Scientist: The target is the molybdopterin synthase sulfur carrier subunit from a Thermanaeromonas species.

Target sequence: MEVKVSTILDLAQFLGTSELTVSVPAKATVMNVLEAVRELTGRDVREKIIAPETGDLKSFIRVFVEGRDVRFLQGLATPVNPGDTVLILPPAAGG

Starting nanobody, numbered sequentially along its chain: QVQLQESGGGLVQAGGSLRLSCAASERTVSTFDVGWFRQAPGREREFLAQILGDTGATYYAESVKDRTTISRDNAKNTVYLEMNNLNADDTGIYFCAALDLSPSSPDPHRIYWGQGTQVTVSS

This is the structural model for those sequences.
């Protein structure tokens, strides 16, 4: 199934694009989407957004699945559906 | 650590509007991402809206985004939810929740929930 990935700022520069579409298994999670981004682009966004000590998202990184913040759901294990958009927001400078 | 107190619920006529308050104490509300949720009896808690602590950016559930506004007043340490054009499906208990992004405890992804406020929409 196909899932859209959208991002901005330093993450878009890291990936070379602000939007891309990845193919994932039928019962995929956010983590599978991140793995597919690396497979497609050769750029491992997990290095920028996941704390290696815990395996969880870093504190100021937000990930939304269809506008819902995964920190209120199942985090990186949050399921995705066909045609969903996964938005990855890096920290903003305004803080 | 942070305590959240919702207020502003009650009986509202269909077609009317609500404005709920989520007053934070002990901690500055802008150091949290704050979300609003609701729960009807026998249903799962439903996300409505979120405001980010560091930027003030807002995000909405698609089902309510055209009639819902989340906002923050830092001077009052309070986050608000406004919703217009209410109908019977909007009846439920409304909760605010804060995501504590401060890394001071062994549980760094703590979620603080308010007690909830009842909203009842009559026809």
């Amino acid at each position: 199934m196909e899932v859209k990935v959208s991002t901005i700022l330093d993450l878009a520069q890291f990936l070379g694009t602000s939007e891309l579409t990845v193919s994932v298994p039928a019962k995929a999670t956010v983590m599978n989407v991140l793995e597919a981004v690396r497979e497609l682009t050769g750029r491992d966004v997990r290095e920028k957004i996941i704390a290696p000590e815990t395996g969880d998202l870093k504190s100021f990184i937000r990930v939304f699945v269809e506008g819902r913040d995964v920190r209120f759901l199942q985090g990186l294990a949050t399921p995705v559906n066909p045609g969903d958009t996964v938005l990855i927001l890096p920290p903003a400078a305004g803080g | 650590q942070v305590q959240l107190q919702e207020s502003g619920g009650g009986l509202v006529q269909a077609g009317g509007s609500l404005r709920l308050s989520c007053a934070a104490s002990e901690r500055t509300v802008s150091t949290f991402d704050v979300g609003w949720f609701r729960q009807a009896p026998g249903r799962e808690r439903e996300f409505l809206a979120q405001i980010l602590g560091d930027t003030g950016a807002t995000y909405y559930a698609e089902s309510v985004k055209d009639r819902t506004t989340i906002s923050r007043d830092n001077a009052k340490n309070t986050v608000y939810l406004e919703m217009n054009n209410l109908n019977a499906d909007d009846t439920g208990i409304y909760f605010c929740a804060a995501l504590d992004l401060s890394p001071s405890s062994p549980d760094p992804h703590r979620i603080y929930w308010g007690q909830g406020t009842q909203v009842t929409v009559s026809s």

Colleague: All structures and binding outcomes here are computed predictions, not measurements.

Scientist: Would the nanobody edits T55D/L101F be worth keeping for binding?

Colleague: Not especially; predicted binding barely changes. In CDR2, D55 rests against target A92 as threonine does. In CDR3, the larger F101 keeps leucine's contact with target F60 and also reaches R62, without evident benefit. The starting design remains the current lead.

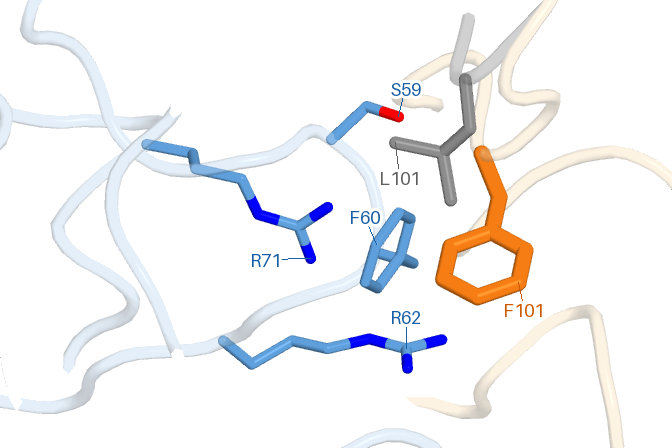
L101F beside target F60 and R62, with the old side chain gray, the new one orange and target residues blue. The close-ups each come from a single predicted structure, whose polar contacts are dashed; only those that persist from model to model count as bonds in the text.

Scientist: Is G35D/L99I expected to keep, gain or lose binding?

Colleague: It is likely to lose a great deal, and no reliable pose emerges. In the current lead, CDR1's G35 just grazes target F72, while CDR3's L99 lies against R71 and F72 in a target helix. Aspartate may force bulk and charge beside that aromatic ring, though this step cannot separate the edits.

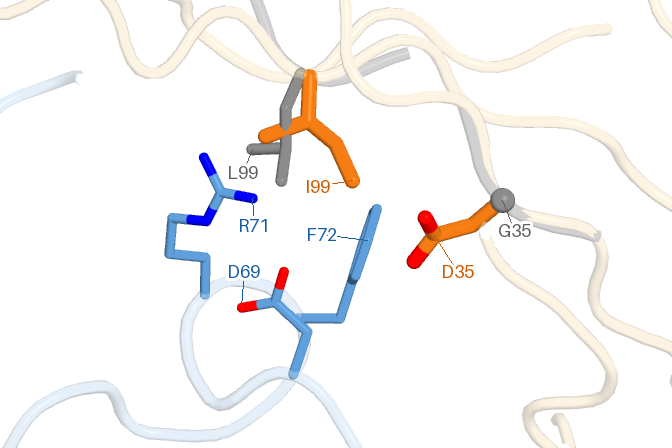
G35D/L99I overlaid on the lead's pose, near target D69, R71 and F72.

Scientist: How would you label Q50N/D54E/L99M: gain, loss or neutral?

Colleague: A large predicted loss, with no dependable pose. In the lead's CDR2, Q50 hydrogen-bonds to target D69 and D54 forms a salt bridge with target R62. Shortening one and lengthening the other could misalign both, while methionine makes position 99 more flexible. Any of the three might be responsible.

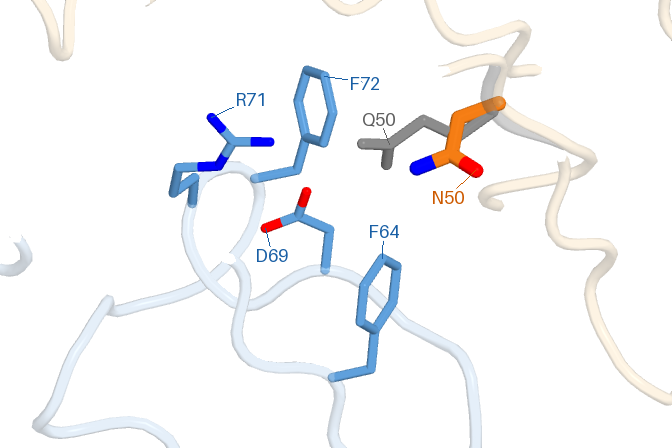
Q50N overlaid on the lead's pose, near target F64, D69 and F72.

Scientist: Does D54L/Y59L/L101F reduce binding?

Colleague: Yes, sharply in the prediction, which cannot place the binder with confidence. L54 has no charge to pair with target R62, and L59 lacks the CDR2 ring that covers target F64 and L89. Since L101F is tolerated in the first step, suspicion falls on those two.

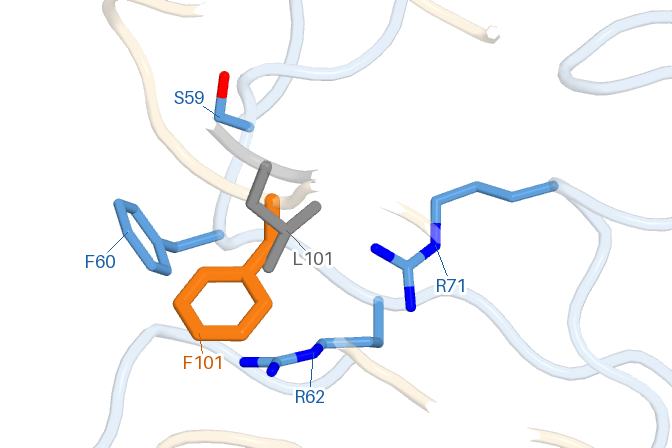
L101F overlaid on the lead's pose, near target F60 and R62.

Scientist: If F32N/L99I were adopted, would binding benefit?

Colleague: Not really; predicted binding stays about level, so the lead stands. CDR1 position 32 has no consistent target contact either way, and I99 meets target R71 and F72 as leucine does. Binder W113 picks up F72, while H109 leaves target D56. Isoleucine's fit here points to G35D as the likelier culprit earlier.

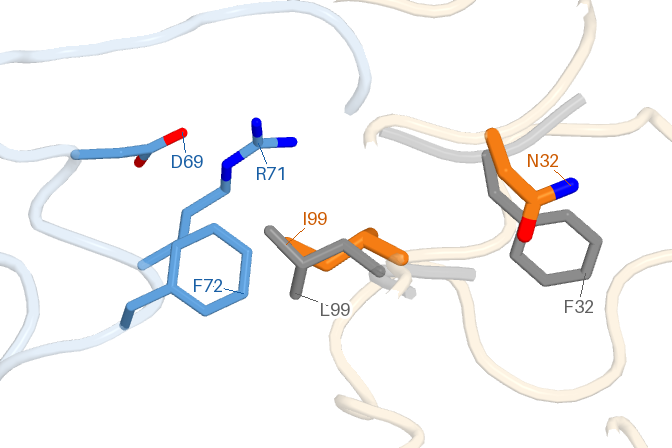
F32N/L99I with target D69, R71 and F72.

Scientist: What is expected of L52E/A97L?

Colleague: A heavy loss of binding, leaving no trustworthy pose. The lead's L52, in CDR2, lies against target R62, and its small A97, in CDR3, against F72. Glutamate might seem a natural partner for arginine, but binder D33 and D54 already pair with it. Excess negative charge or leucine crowding F72 could each explain the result.

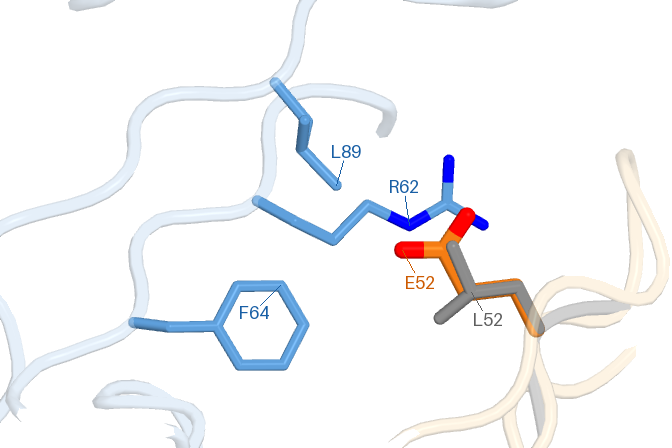
L52E overlaid on the lead's pose, near target R62, F64 and L89.

Scientist: Is L52D/Y59F/L99D a gain, a loss or neutral?

Colleague: A large computed loss, with no credible pose. Two leucines that cover target R62, R71 and F72 become short, charged residues, which are costly to shield from water. That is a plausible cause, and it leaves us unable to judge removing the hydroxyl from binder Y59.

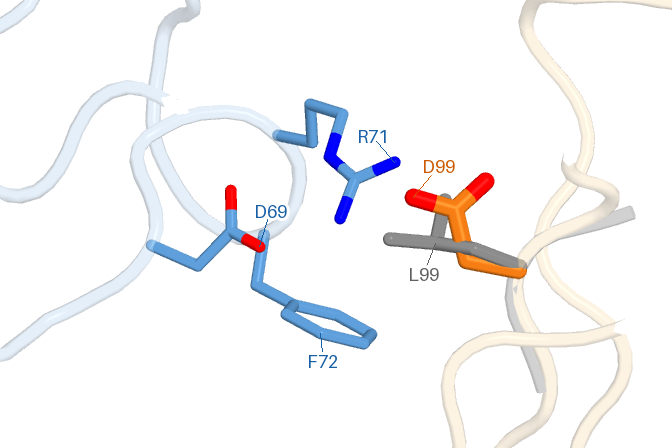
L99D overlaid on the lead's pose, near target D69, R71 and F72.

Scientist: Does G53D/D54Y/L99E weaken binding?

Colleague: Yes, the model expects much weaker binding and settles on no convincing pose. CDR2's G53, which only brushes target R62, acquires a charged side chain, while Y54 cannot form the salt bridge. E99 puts an acid where leucine meets target F72. Each is a possible liability.

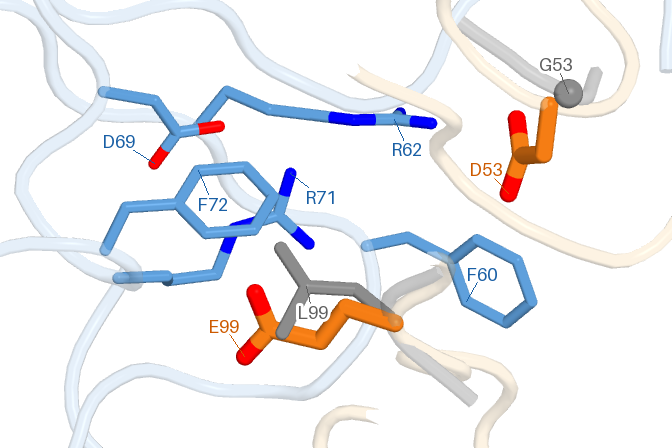
G53D/L99E overlaid on the lead's pose, near target R62, R71 and F72.

Scientist: Would L52F/D54E be worth adopting?

Colleague: No, predicted binding falls steeply and the pose is uncertain. Both original residues meet target R62, and both replacements are larger. Glutamate preserves the charge, so I suspect crowding or altered reach, without knowing which edit matters more.

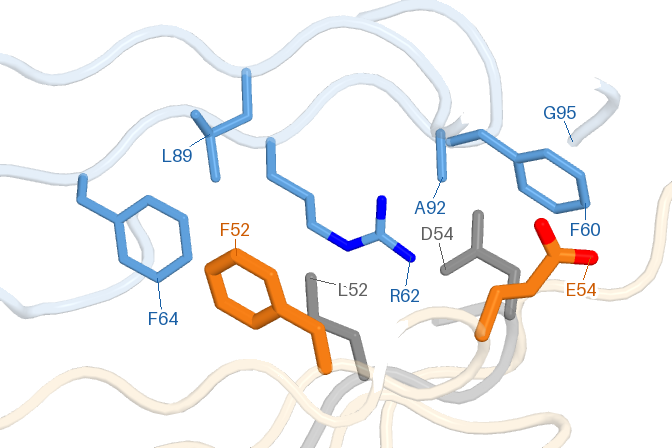
L52F/D54E with target R62, F64, L89 and A92.

Scientist: Should T55M/Y59F/P106K keep, gain or lose binding?

Colleague: It is likely to gain substantially, and it becomes the current lead. M55 retains threonine's contact with target A92 and extends to L89. F59 stays on target F64 but trades L89 for L87. Together they plausibly give these hydrophobic strand residues a better nonpolar cover.

CDR3 position 106 has no steady contact as proline or lysine, yet that loop's contacts shift. Binder L101 swaps packing on target F60 for a backbone hydrogen bond and reaches R71, while P103 meets F60. Binder D33 loses its salt bridge to R71. No single edit can take the credit.

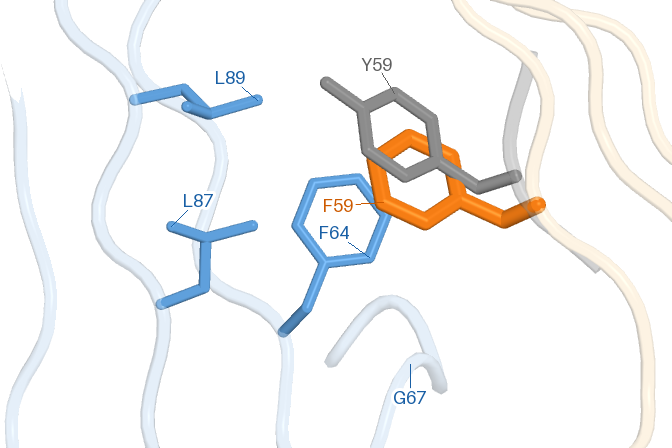
Y59F beside target F64, L87 and L89.

Scientist: Which label fits L52M/I111D?

Colleague: Loss, and a large one by prediction. M52 keeps leucine's contacts with target R62 and F64 and adds L89, but CDR3's D111 abandons isoleucine's contact with F72. Binder L101 and P108 also lose their backbone hydrogen bonds to the target. D33 regains target R71 and W113 reaches F72, without compensating. Losing nonpolar cover on F72 is my main suspect.

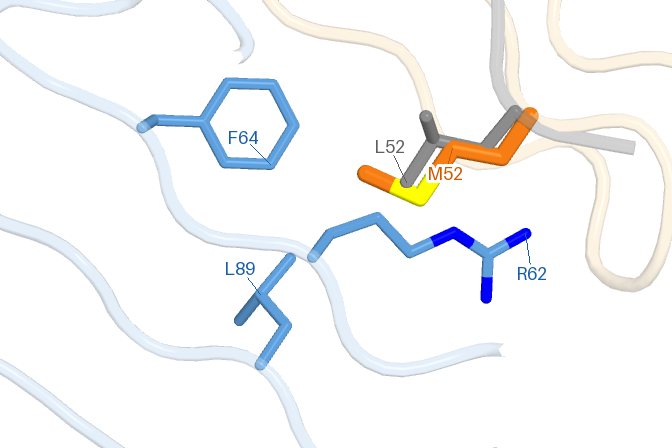
L52M beside target R62, F64 and L89.

Scientist: Does D54S/F59D/P108Y reduce binding?

Colleague: Yes, greatly in the model, with no reliable pose. Serine removes the charge facing target R62, and aspartate replaces the ring on target F64 and L87. Tyrosine replaces CDR3's P108, which touches target S59 and hydrogen-bonds to R71 through its backbone. With three contacts disturbed, blame cannot be assigned.

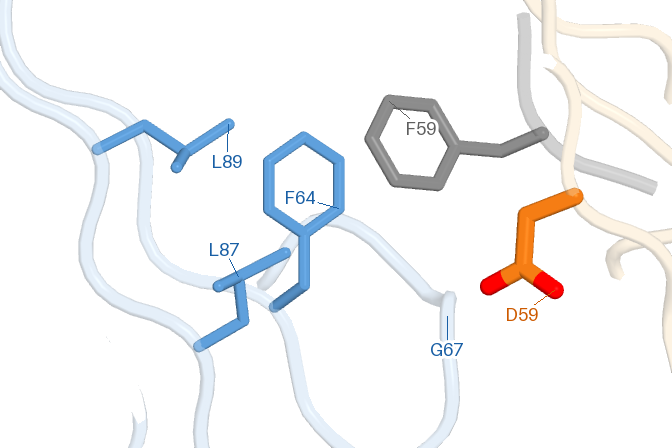
F59D beside target F64, L87 and L89.

Scientist: Would L99I/L101I be worth keeping?

Colleague: Yes, predicted binding improves, making this the current lead. I99 preserves the contacts with target R71 and F72. I101 keeps R62 but gives up R71 and the backbone bond to F60, and binder P108 loses its bond to R71. Meanwhile, binder D33 recovers its R71 salt bridge and D54 hydrogen-bonds to target A92's backbone. Isoleucine branches close to the backbone and may settle CDR3 differently, though the contacts alone do not show why this comes out ahead.

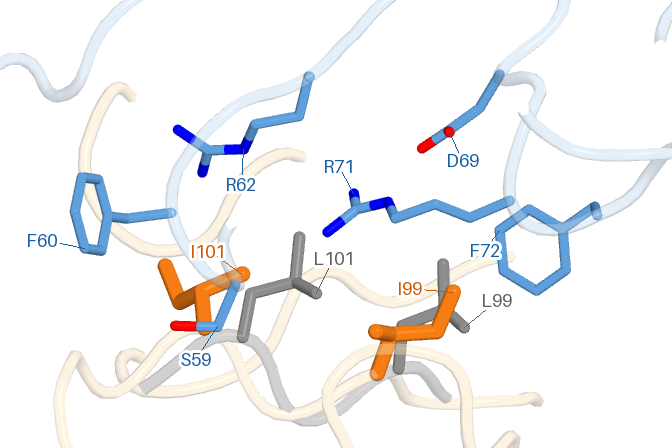
L99I/L101I with target F60, R62, R71 and F72.

Scientist: Is F59Y/I101L/H109Y expected to keep, gain or lose binding?

Colleague: It is likely to lose a lot. Y59 holds target F64 but loses G67 and L87, while L101 only skims the target where isoleucine rests on R62. In CDR3, Y109 exchanges histidine's contact with target D56 for L57, S59 and R71. Binder Q50 gains F72, but M55 leaves L89, D33 packs less on R71 and D54 loses its A92 bond. The two reversions may be the trouble, though neither is isolated.

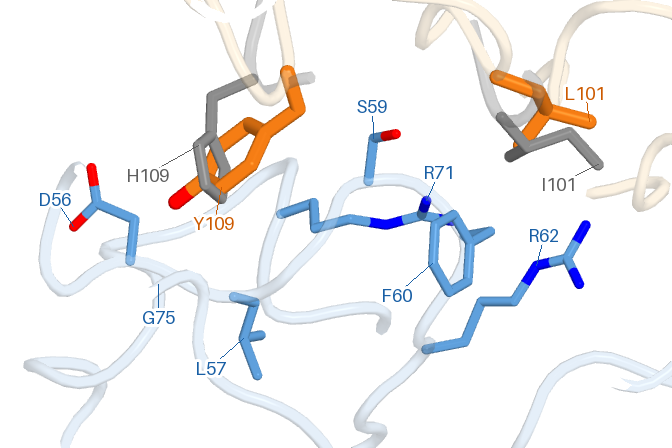
I101L/H109Y with target D56, L57, S59, R62 and R71.

Scientist: Gain, loss or neutral for P108R/H109Y?

Colleague: A predicted gain, and it becomes the current lead. Where proline touches target S59, R108 reaches T54 and forms a salt bridge with D56. Y109 keeps D56 and adds S59 and R71. Binder D100 gains a backbone hydrogen bond to target S59, and I101 moves from R62 to F60. A positive charge and a broad ring seem to suit this polar target loop, at least as a pair.

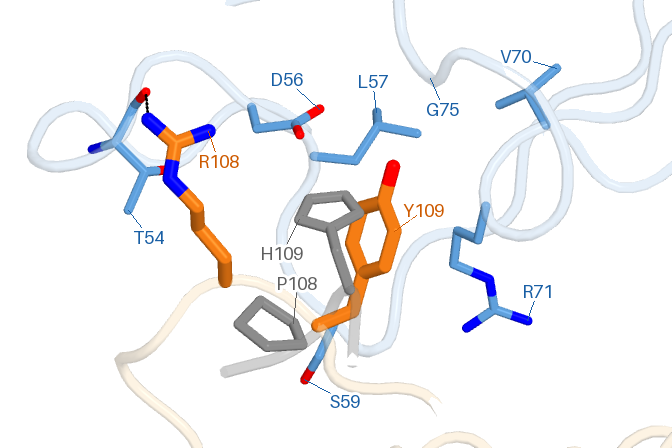
P108R/H109Y with target T54, D56, S59 and R71.

Scientist: Does I101L/S102T/P103S reduce binding?

Colleague: Yes, predicted binding drops. L101 trades isoleucine's packing on target F60 for a backbone hydrogen bond to S59. S103 makes one too, whereas proline grazes F60, and position 102 stays marginal. Binder D100 loses its own S59 bond, and D54 no longer packs against target A92. The new bonds apparently fail to repay those losses.

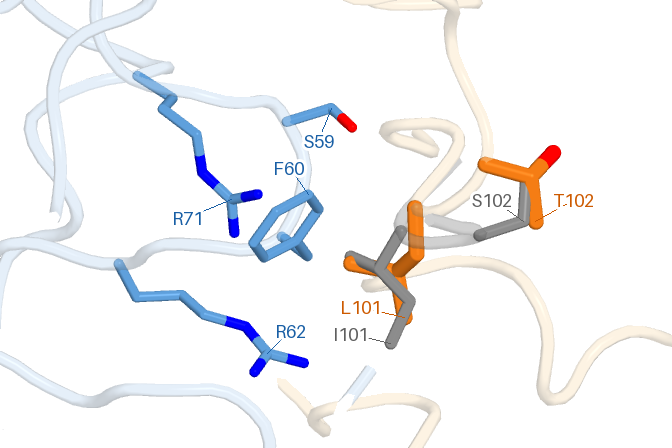
I101L/S102T near target S59 and F60.

Scientist: Would I101L/P103S alone be worth adopting?

Colleague: No, computed binding declines again. L101 makes the same exchange, S103 merely brushes target S59, and the same binder D100 and D54 contacts disappear. S102T is therefore not needed for the loss. Isoleucine, proline or both may help hold CDR3 against target F60.

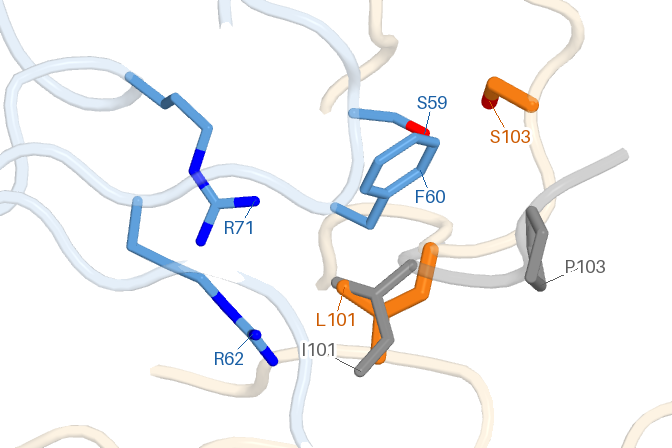
I101L/P103S near target S59 and F60.

Scientist: What is the expectation for D54M/F59M?

Colleague: A large loss of binding. M54 makes no stable contact, forfeiting the salt bridge to target R62 and both interactions with A92. M59 keeps target F64 but loses L87, and binder Y109 leaves target D56. Flexible methionine offers neither aspartate's charge nor phenylalanine's flat face, so both edits may contribute.

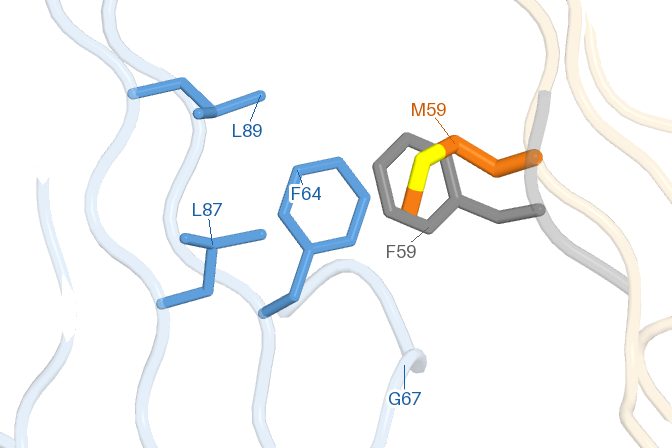
F59M beside target F64, L87 and L89.

Scientist: Which design is best overall?

Colleague: The one carrying T55M/Y59F/L99I/L101I/P106K/P108R/H109Y. It has a confidently modelled interface and far better predicted binding than the start.

Its sequence is: QVQLQESGGGLVQAGGSLRLSCAASERTVSTFDVGWFRQAPGREREFLAQILGDMGATFYAESVKDRTTISRDNAKNTVYLEMNNLNADDTGIYFCAAIDISPSSKDRYRIYWGQGTQVTVSS

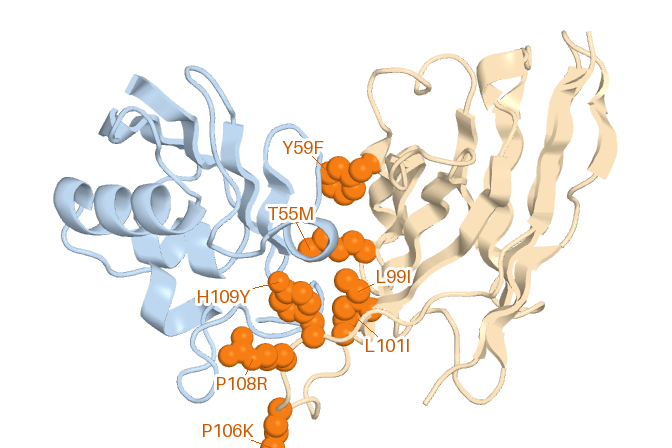
The final complex, with the target pale blue, the binder pale orange and side chains that differ from the start as orange spheres.

Scientist: What does this target want from a binder?

Colleague: The predictions favor nonpolar cover on two patches. Target F72 takes binder F37, A97, I99 and I111, with tiny G35 nearby. Target F64, L87 and L89 take binder L52, M55 and F59.

They also favor well-placed polar partners: binder D33 for target R62 and R71, Q50 for D69, and D54 for R62 and the A92 backbone. Along the target loop from T54 to F60, they prefer R108 with Y109, and I101 with P103 retained.

The changes to avoid are acids at binder positions 35, 52, 59, 99 and 111, replacing D54 even with glutamate, and losing the ring at 59. Each appears only in variants with much weaker predicted binding, but always alongside other edits, so these cautions remain inferences.